# A nanobody against a siderophore-interacting protein from Streptosporangiales

Target: MARTMRDRLFGKYAMEGTVTVAEQVTSAMRRIRLETSQPVAFPYTPGQPVRIQLKDPLSVLGLLRPADTLRTYTIWDLDPARTAIELRIHLYDGDGIGLTWARAARPRNRVTFW

Starting nanobody, numbered sequentially like the target: QVQLQESGGGLVQAGGSLRLSCAASGSTSNIVLMDWDRQAPGKQRELVATISSDGYISYADSVKGRFTISRDNAKNTVYLQMNSLKPEDTAVYYCNAQAFINKFSSEDYWGQGTQVTVSS

Backbone model:
Amino acid sequence: MARTMRDRLFGKYAMEGTVTVAEQVTSAMRRIRLETSQPVAFPYTPGQPVRIQLKDPLSVLGLLRPADTLRTYTIWDLDPARTAIELRIHLYDGDGIGLTWARAARPRNRVTFW
Amino acid sequence: QVQLQESGGGLVQAGGSLRLSCAASGSTSNIVLMDWDRQAPGKQRELVATISSDGYISYADSVKGRFTISRDNAKNTVYLQMNSLKPEDTAVYYCNAQAFINKFSSEDYWGQGTQVTVSS
């Protein structure tokens, strides 16, 4: 039942992405590339945000504060086949879930995004 | 289902080289990432090198400049060329393939491992 509720909580475009690149571009910039099993379904415009689910939306926190389970990032690039998105994430001072994820992400990690 | 078979391990002197192979079979078209991990006795398994289906490569800091990962798509085989080997590279080396099940999920498949022993 938790999987069914998660399916209802995610938008029509939600997909799993695999981290295939996670590296420092500069001391303050992280490059993360997400690959998908099929072309992303959402409409794309340069500079468009993408939502990444970083905590369980069905946990106690997720049920009480759903917005605190995700972070929004700007798509830096979408490949021509639309099966990979590139993110460039600025690593400012802080330890919120988005920065923690961006610093810790490694190849083989998985996220749901839309 | 993906099956993985590693080969190429063995005993080598420090400073020497080995080339590991990982042959993938089964449902290989859904593979998004293949990688090499290693596990020394009494230590945690660690990621060594990755190669994505579209050719992106990454390395652990401890092996950069000494190891090279590559792929032969026609053979569904990934290689790890290990040069300038050190005793601390001694470990069982495992191949992993991550393959999509559908747009919401993927699974990891592991080989059985191949022993690499580097003597001083």

All structures and effects on binding described here were computed, and none was measured.

## CDR2 and CDR3 against the target's strands

The first mutant carried D54K and Q98R. Binder D54 formed a salt bridge with target R33 but sat near the like-charged target E35, while binder Q98 hydrogen-bonded to target T18 and the R108 backbone. With both edits made, binding was predicted to be better, and this became the parent sequence. K54 reached a salt bridge with target D79 and a hydrogen bond with T83, plausibly trading repulsion for attraction. R98 kept the glutamine's hydrogen bonds and lay along target R108 and R110 despite their shared charge.

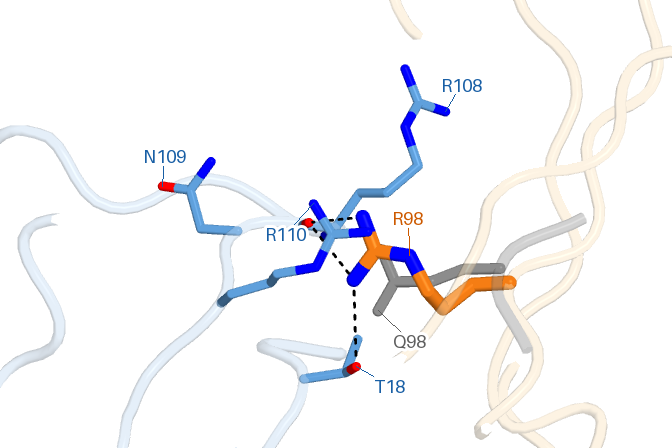
Q98R beside target T18, R108 and R110, with the old side chain in gray, the new one in orange and the target in blue. These views use one predicted model apiece and draw its polar contacts as dashes; the text counts only contacts that most of the models share.

T50A and S52G trimmed CDR2, where T50 rested on target P107 and S52 touched target T20 and hydrogen-bonded to E35. The binder ended up with about the same predicted binding, and the parent was kept. A50 still reached the proline and G52 lost the hydrogen bond, so neither hydroxyl seemed essential.

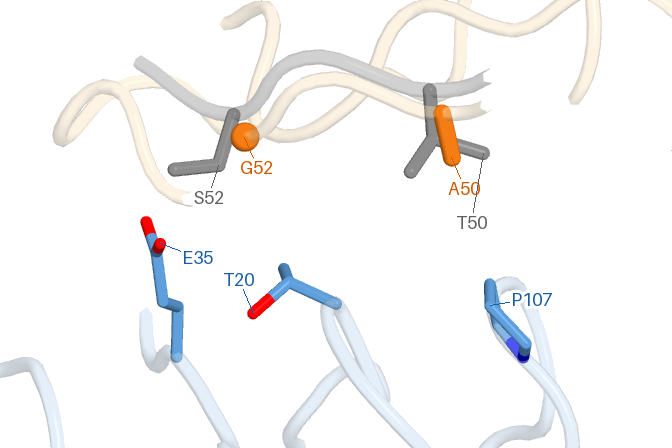
S52G and T50A with target T20, E35 and P107.

Next came D35I, R98M and F100L. Binder D35 paired with target R108, R98 held its hydrogen bonds, and F100 covered target E35, T36 and S37. Predicted binding was greatly diminished, and the edits were dropped. I35 and M98 retained packing but no polar bonds, and L100 fell short of target E35. Any of these losses could have contributed.

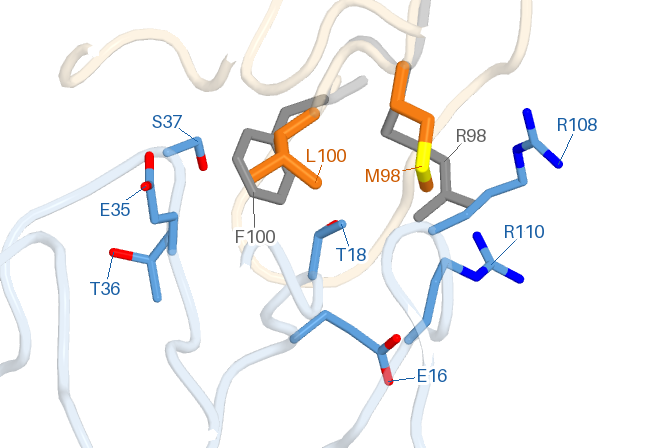
F100L and R98M with target T18, T36, S37, R108 and R110.

R98Y and F100W put larger aromatics at the same CDR3 sites, beside target T18 and T36. In this binder, they sharply reduced predicted binding and were discarded. No reliable placement on the target emerged, so crowding was only a guess.

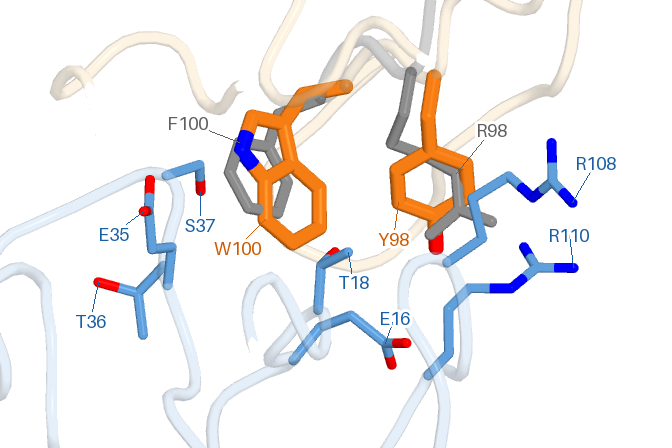
F100W and R98Y with target T18, T36, S37 and R110.

## The CDR3 tip and the target's N-terminal region

N102Y changed a residue that grazed target S37, and K103A one that lay against target M15 and Q38, backbone-bonded to E16. Once both were in the sequence, predicted affinity was lower, so the parent stood. Y102 gained nothing, while A103 kept the backbone bond but lost target M15. The lysine's reach may have mattered.

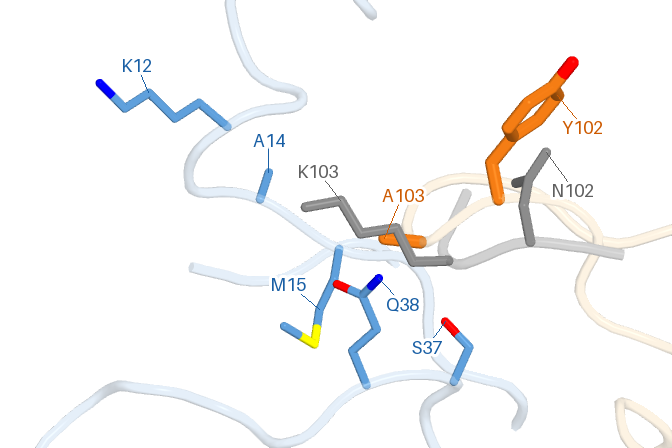
K103A and N102Y with target M15, S37 and Q38.

F104W and S106I followed. Binder F104 touched target A14, and S106 hydrogen-bonded to target E16 and R110 through both side chain and backbone. Grafting the pair onto the parent loosened its predicted grip, and the mutant was set aside. W104 spread across target R6, F10, A14, M15 and T112, but I106 kept only the backbone bond to R110. Losing the serine's bonds may have outweighed the added packing.

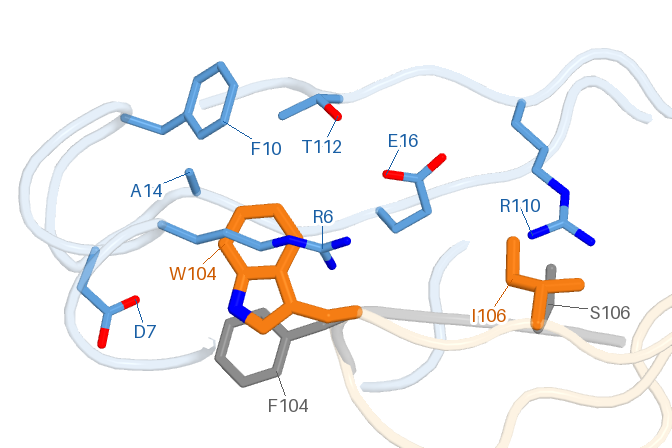
F104W and S106I with target R6, F10, A14, E16 and R110.

## The charged patches on the target

K54R and R98Y replaced the lysine paired with target D79 and the arginine bonded to target T18. With these edits, binding was expected to be far poorer, and neither was kept. The modelled complex was too uncertain to interpret, and since R98Y had already appeared in a poor mutant, K54R could not be judged separately.

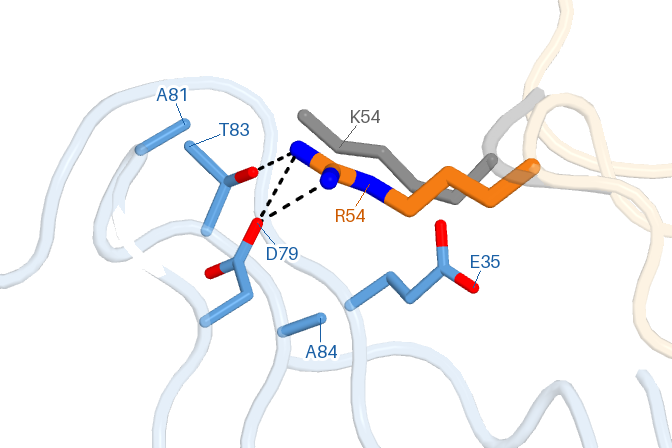
K54R with target E35, D79, T83 and A84.

D35I was then paired with S105G, changing the salt-bridge partner of target R108 and a serine that only brushed target E16. The binder came out with much the same predicted binding, leaving the parent in place. I35 still lay against the arginine, which gained a hydrogen bond from binder N96. The salt bridge thus looked dispensable, shifting suspicion for the earlier triple mutant toward R98M and F100L.

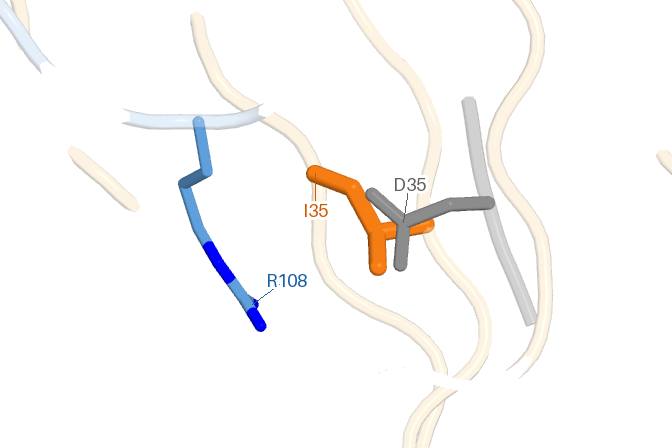
D35I beside target R108.

R98W and F100S enlarged the residue between target T18 and R110 and shrank the one over target T36 and S37. Predicted binding was severely diminished, and both were abandoned. There was no dependable structure to show why.

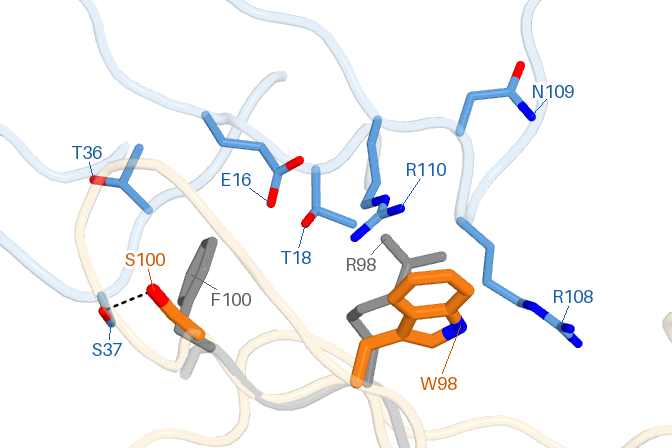
R98W and F100S with target T18, T36, S37 and R110.

## Around target P107, E16 and R33

T50H, F104W and S106A altered the residues touching target P107, A14 and the E16/R110 pair, respectively. Together they greatly reduced predicted binding and were not retained. H50 bonded to the target T20 backbone, but W104 now touched only target R3, A106 kept only backbone bonds, and binder R98 lost its bond to target T18. The missing hydroxyl or the bulkier histidine may have shifted the fit.

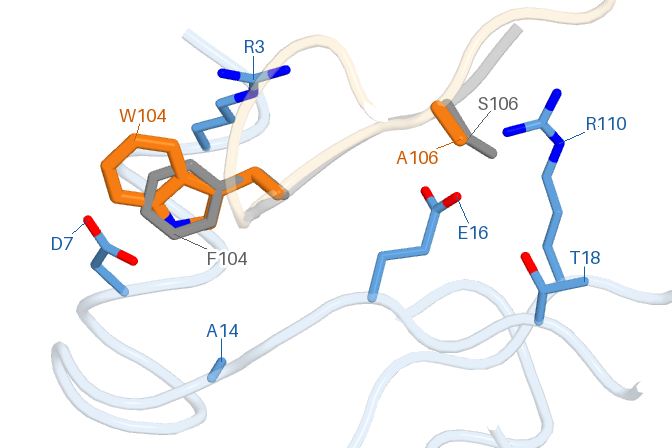
F104W and S106A with target R3, A14, E16 and R110.

K54N and S106Y removed the charge facing target D79 and the small hydroxyl side chain bridging target E16 and R110. With both in the sequence, predicted affinity was much lower, and the parent stayed. Either loss was a plausible cause, but the binder could not be placed with any certainty.

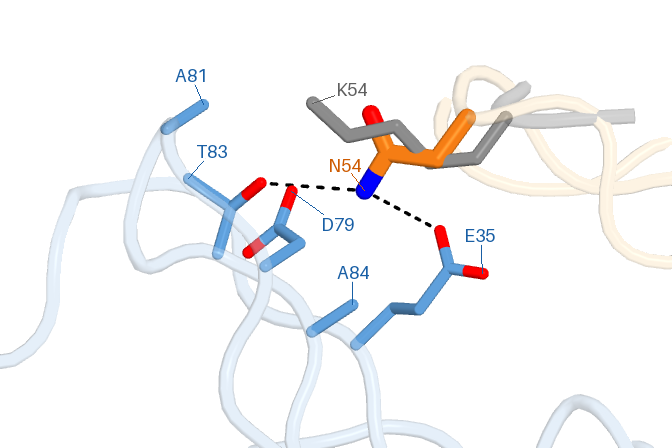
K54N with target E35, D79, T83 and A84.

D35E lengthened the acid paired with target R108, and Y56D replaced a tyrosine that lay against target R33 and hydrogen-bonded to it. Grafting them in improved the predicted grip, giving a new parent sequence. Binder E35 kept the salt bridge, and binder D108 took over from binder D37 as another partner of target R108. D56 touched target V21 and formed a salt bridge with R33, although near target E35. Better pairing with either arginine could explain the gain.

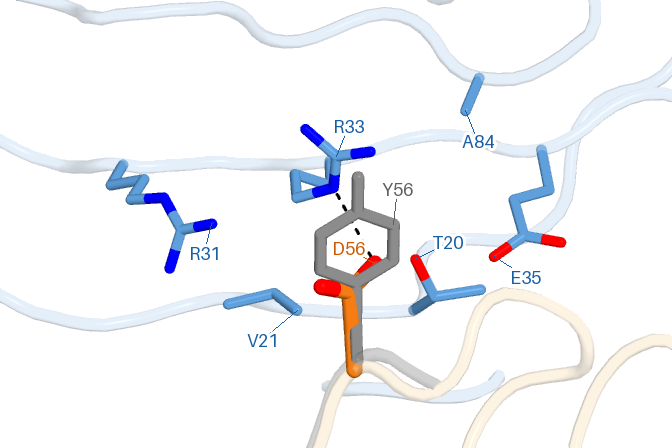
Y56D with target V21, R31, R33 and E35.

## The target's helix and the rim of the site

N102D, F104M and S105G came next. In this parent, F104 rested on target R3 and D7, while N102 and S105 scarcely reached target S37 and E16. With these edits, binding was expected to be comparable, and they were not adopted. D102 formed a salt bridge with target R3 and M104 moved to target A14 and M15, suggesting an adaptable loop tip.

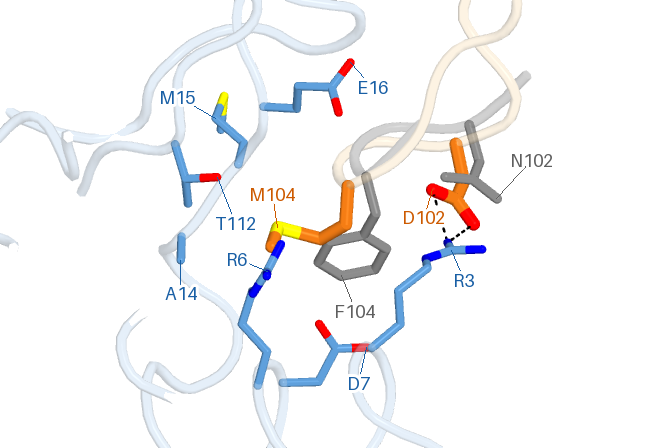
F104M and N102D with target R3, D7, A14 and M15.

S53Y, F100L and F104Y changed a hydrogen-bond partner of target E35 and the rings over target T36 and R3. The binder ended up far worse in predicted binding, and the mutant was dropped. Y104 bonded to target D7, but Y53 and L100 largely lost target E35, and binder V32 and L33 slipped off target T18, T20 and P107. CDR1 had probably been displaced.

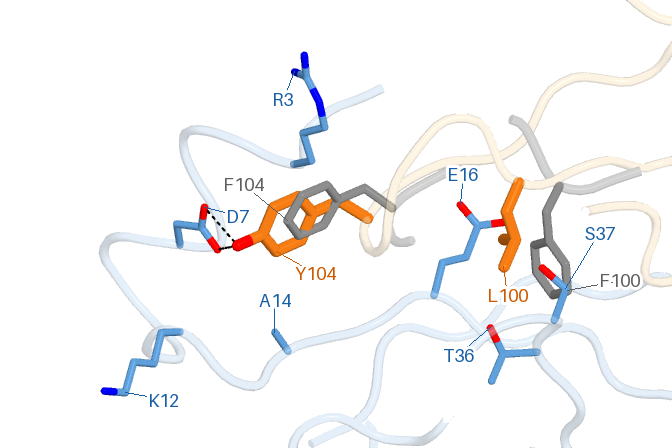
F104Y and F100L with target R3, D7, T36 and S37.

S58E and S105Y changed peripheral serines, the first skimming target T20, V21 and P107, the second target E16. Predicted binding was essentially unaffected, so the parent remained. E58 bonded to the target A22 backbone and Y105 to that of R3. Such rim contacts may have been worth little, or offset by E58 approaching target E23.

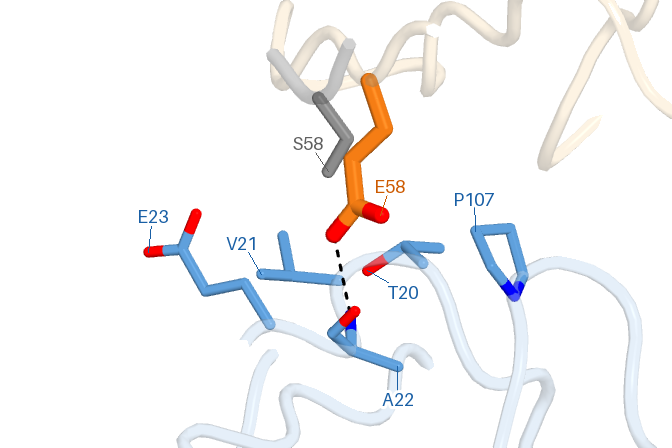
S58E with target V21, A22, E23 and P107.

D56Q, F104W and E107P were combined. Binder D56 paired with target R33, F104 lay on target R3 and D7, and E107 hardly touched target R110. These edits boosted predicted binding and were all carried into a new parent. Q56 hydrogen-bonded to target R31 and removed the like charge near target E35. W104 nestled among target R3, R6, F10, A14, M15 and T112, bonding to R6 and D7, while binder K103 gained a salt bridge with target D7. P107 added no contact but may have stiffened CDR3. Unlike the earlier W104 mutants, this one retained S106, which perhaps let the larger ring pay off.

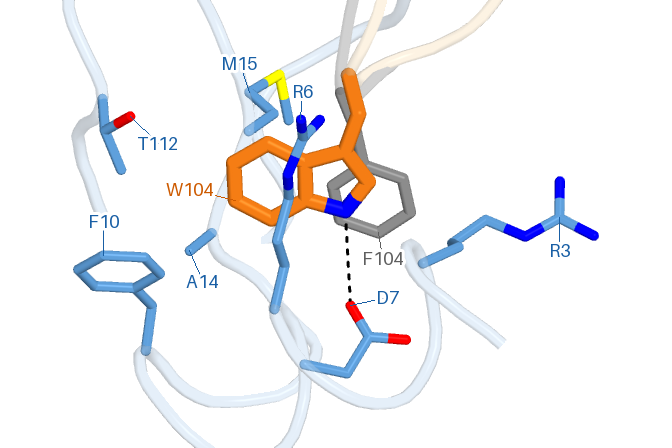
F104W with target R3, R6, D7, F10, A14, M15 and T112.

## CDR3 along target T18 and R108

N96D, R98K and S105A changed the arginine bonded to target T18 and the R108 backbone, plus residues only marginally touching target R108 and E16. Once they were in, predicted affinity was much lower, and they were rejected. No trustworthy complex was obtained. Position 105 had tolerated other edits, which pointed tentatively to N96D or to lysine being a poor stand-in for R98.

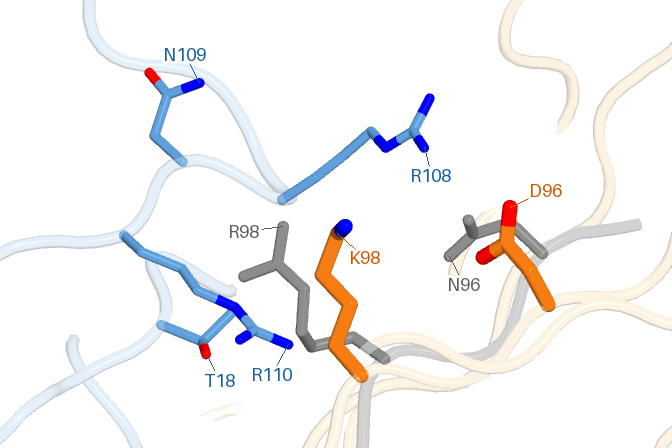
R98K and N96D with target T18, R108 and R110.

Q56Y and W104F restored starting residues at the contacts with target R31 and the helix, while S106T added a methyl group beside target E16 and R110. Grafting these onto the parent greatly loosened its predicted grip, and they were not kept. Y56 returned its bond to target R33, F104 reached only target R6 and A14, and T106 lost the side-chain bond to target R110. The cost may have been shared.

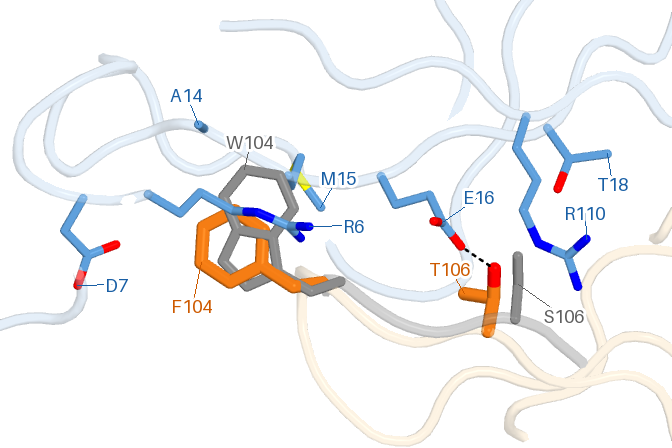
W104F and S106T with target R6, A14, E16 and R110.

L33W, N96Y and F100H changed a leucine lying on target T20, P107 and R108, an asparagine skirting target R108, and the ring over target T36 and S37. With these made, binding was predicted to be far poorer, and the parent stood. W33 and Y96 both met target R108, and H100 turned to bond with target T18 and the E16 backbone. Binder V32 left target T18, and binder L47 and T50 left target P107, as though the added bulk had tilted the nanobody.

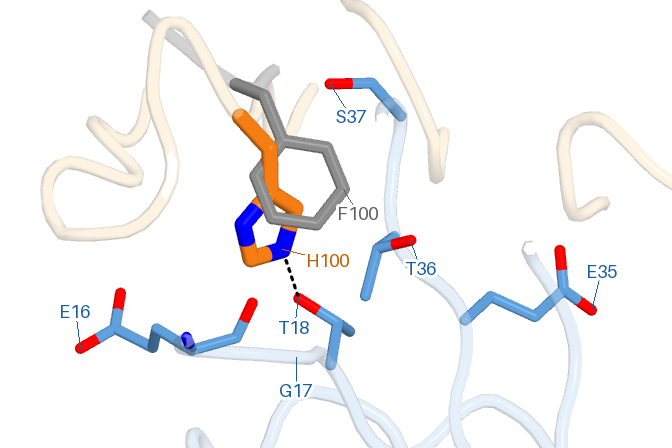
F100H with target E16, T18, T36 and S37.

## What the target wants from a binder

The best design carried D35E, D54K, Y56Q, Q98R, F104W and E107P. Its predicted binding was far better than the start's, with a confidently modelled interface.

Its sequence: QVQLQESGGGLVQAGGSLRLSCAASGSTSNIVLMEWDRQAPGKQRELVATISSKGQISYADSVKGRFTISRDNAKNTVYLQMNSLKPEDTAVYYCNARAFINKWSSPDYWGQGTQVTVSS

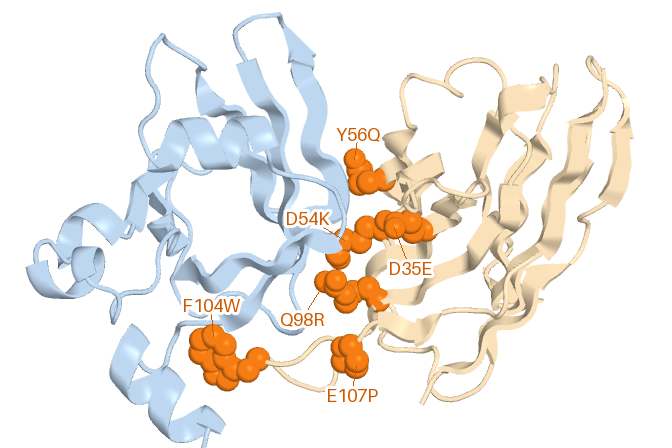
The final complex, with the target in pale blue, the binder in pale orange and the side chains changed from the start as orange spheres.

Because edits always came in groups, no single one was proven responsible. In CDR3, the predictions favored R98 hydrogen-bonding to target T18 and the R108 backbone, F100 covering target T36 and S37, and a small serine at 106 bridging target E16 and R110. Every mutant that replaced one of these three fared worse. With S106 in place, they favored a large tryptophan at 104 against the target's helix and M15, alongside K103 reaching target D7.

In CDR2, the predictions favored lysine at 54, facing target D79 and E35, and a neutral, polar glutamine at 56 near target R31 and R33. Acids at binder positions 35 and 108 suited target R108 and R110, although the salt bridge from 35 appeared optional. Positions 58, 102 and 105 offered some latitude.

The predictions argued against aromatic or purely hydrophobic residues at 98, losing the serine's bonds at 106, and added bulk at 33, 50, 53 or 96, where the nanobody sat close to the target's strands. New contacts were no guide by themselves, since several mutants gained them while their predicted binding fell.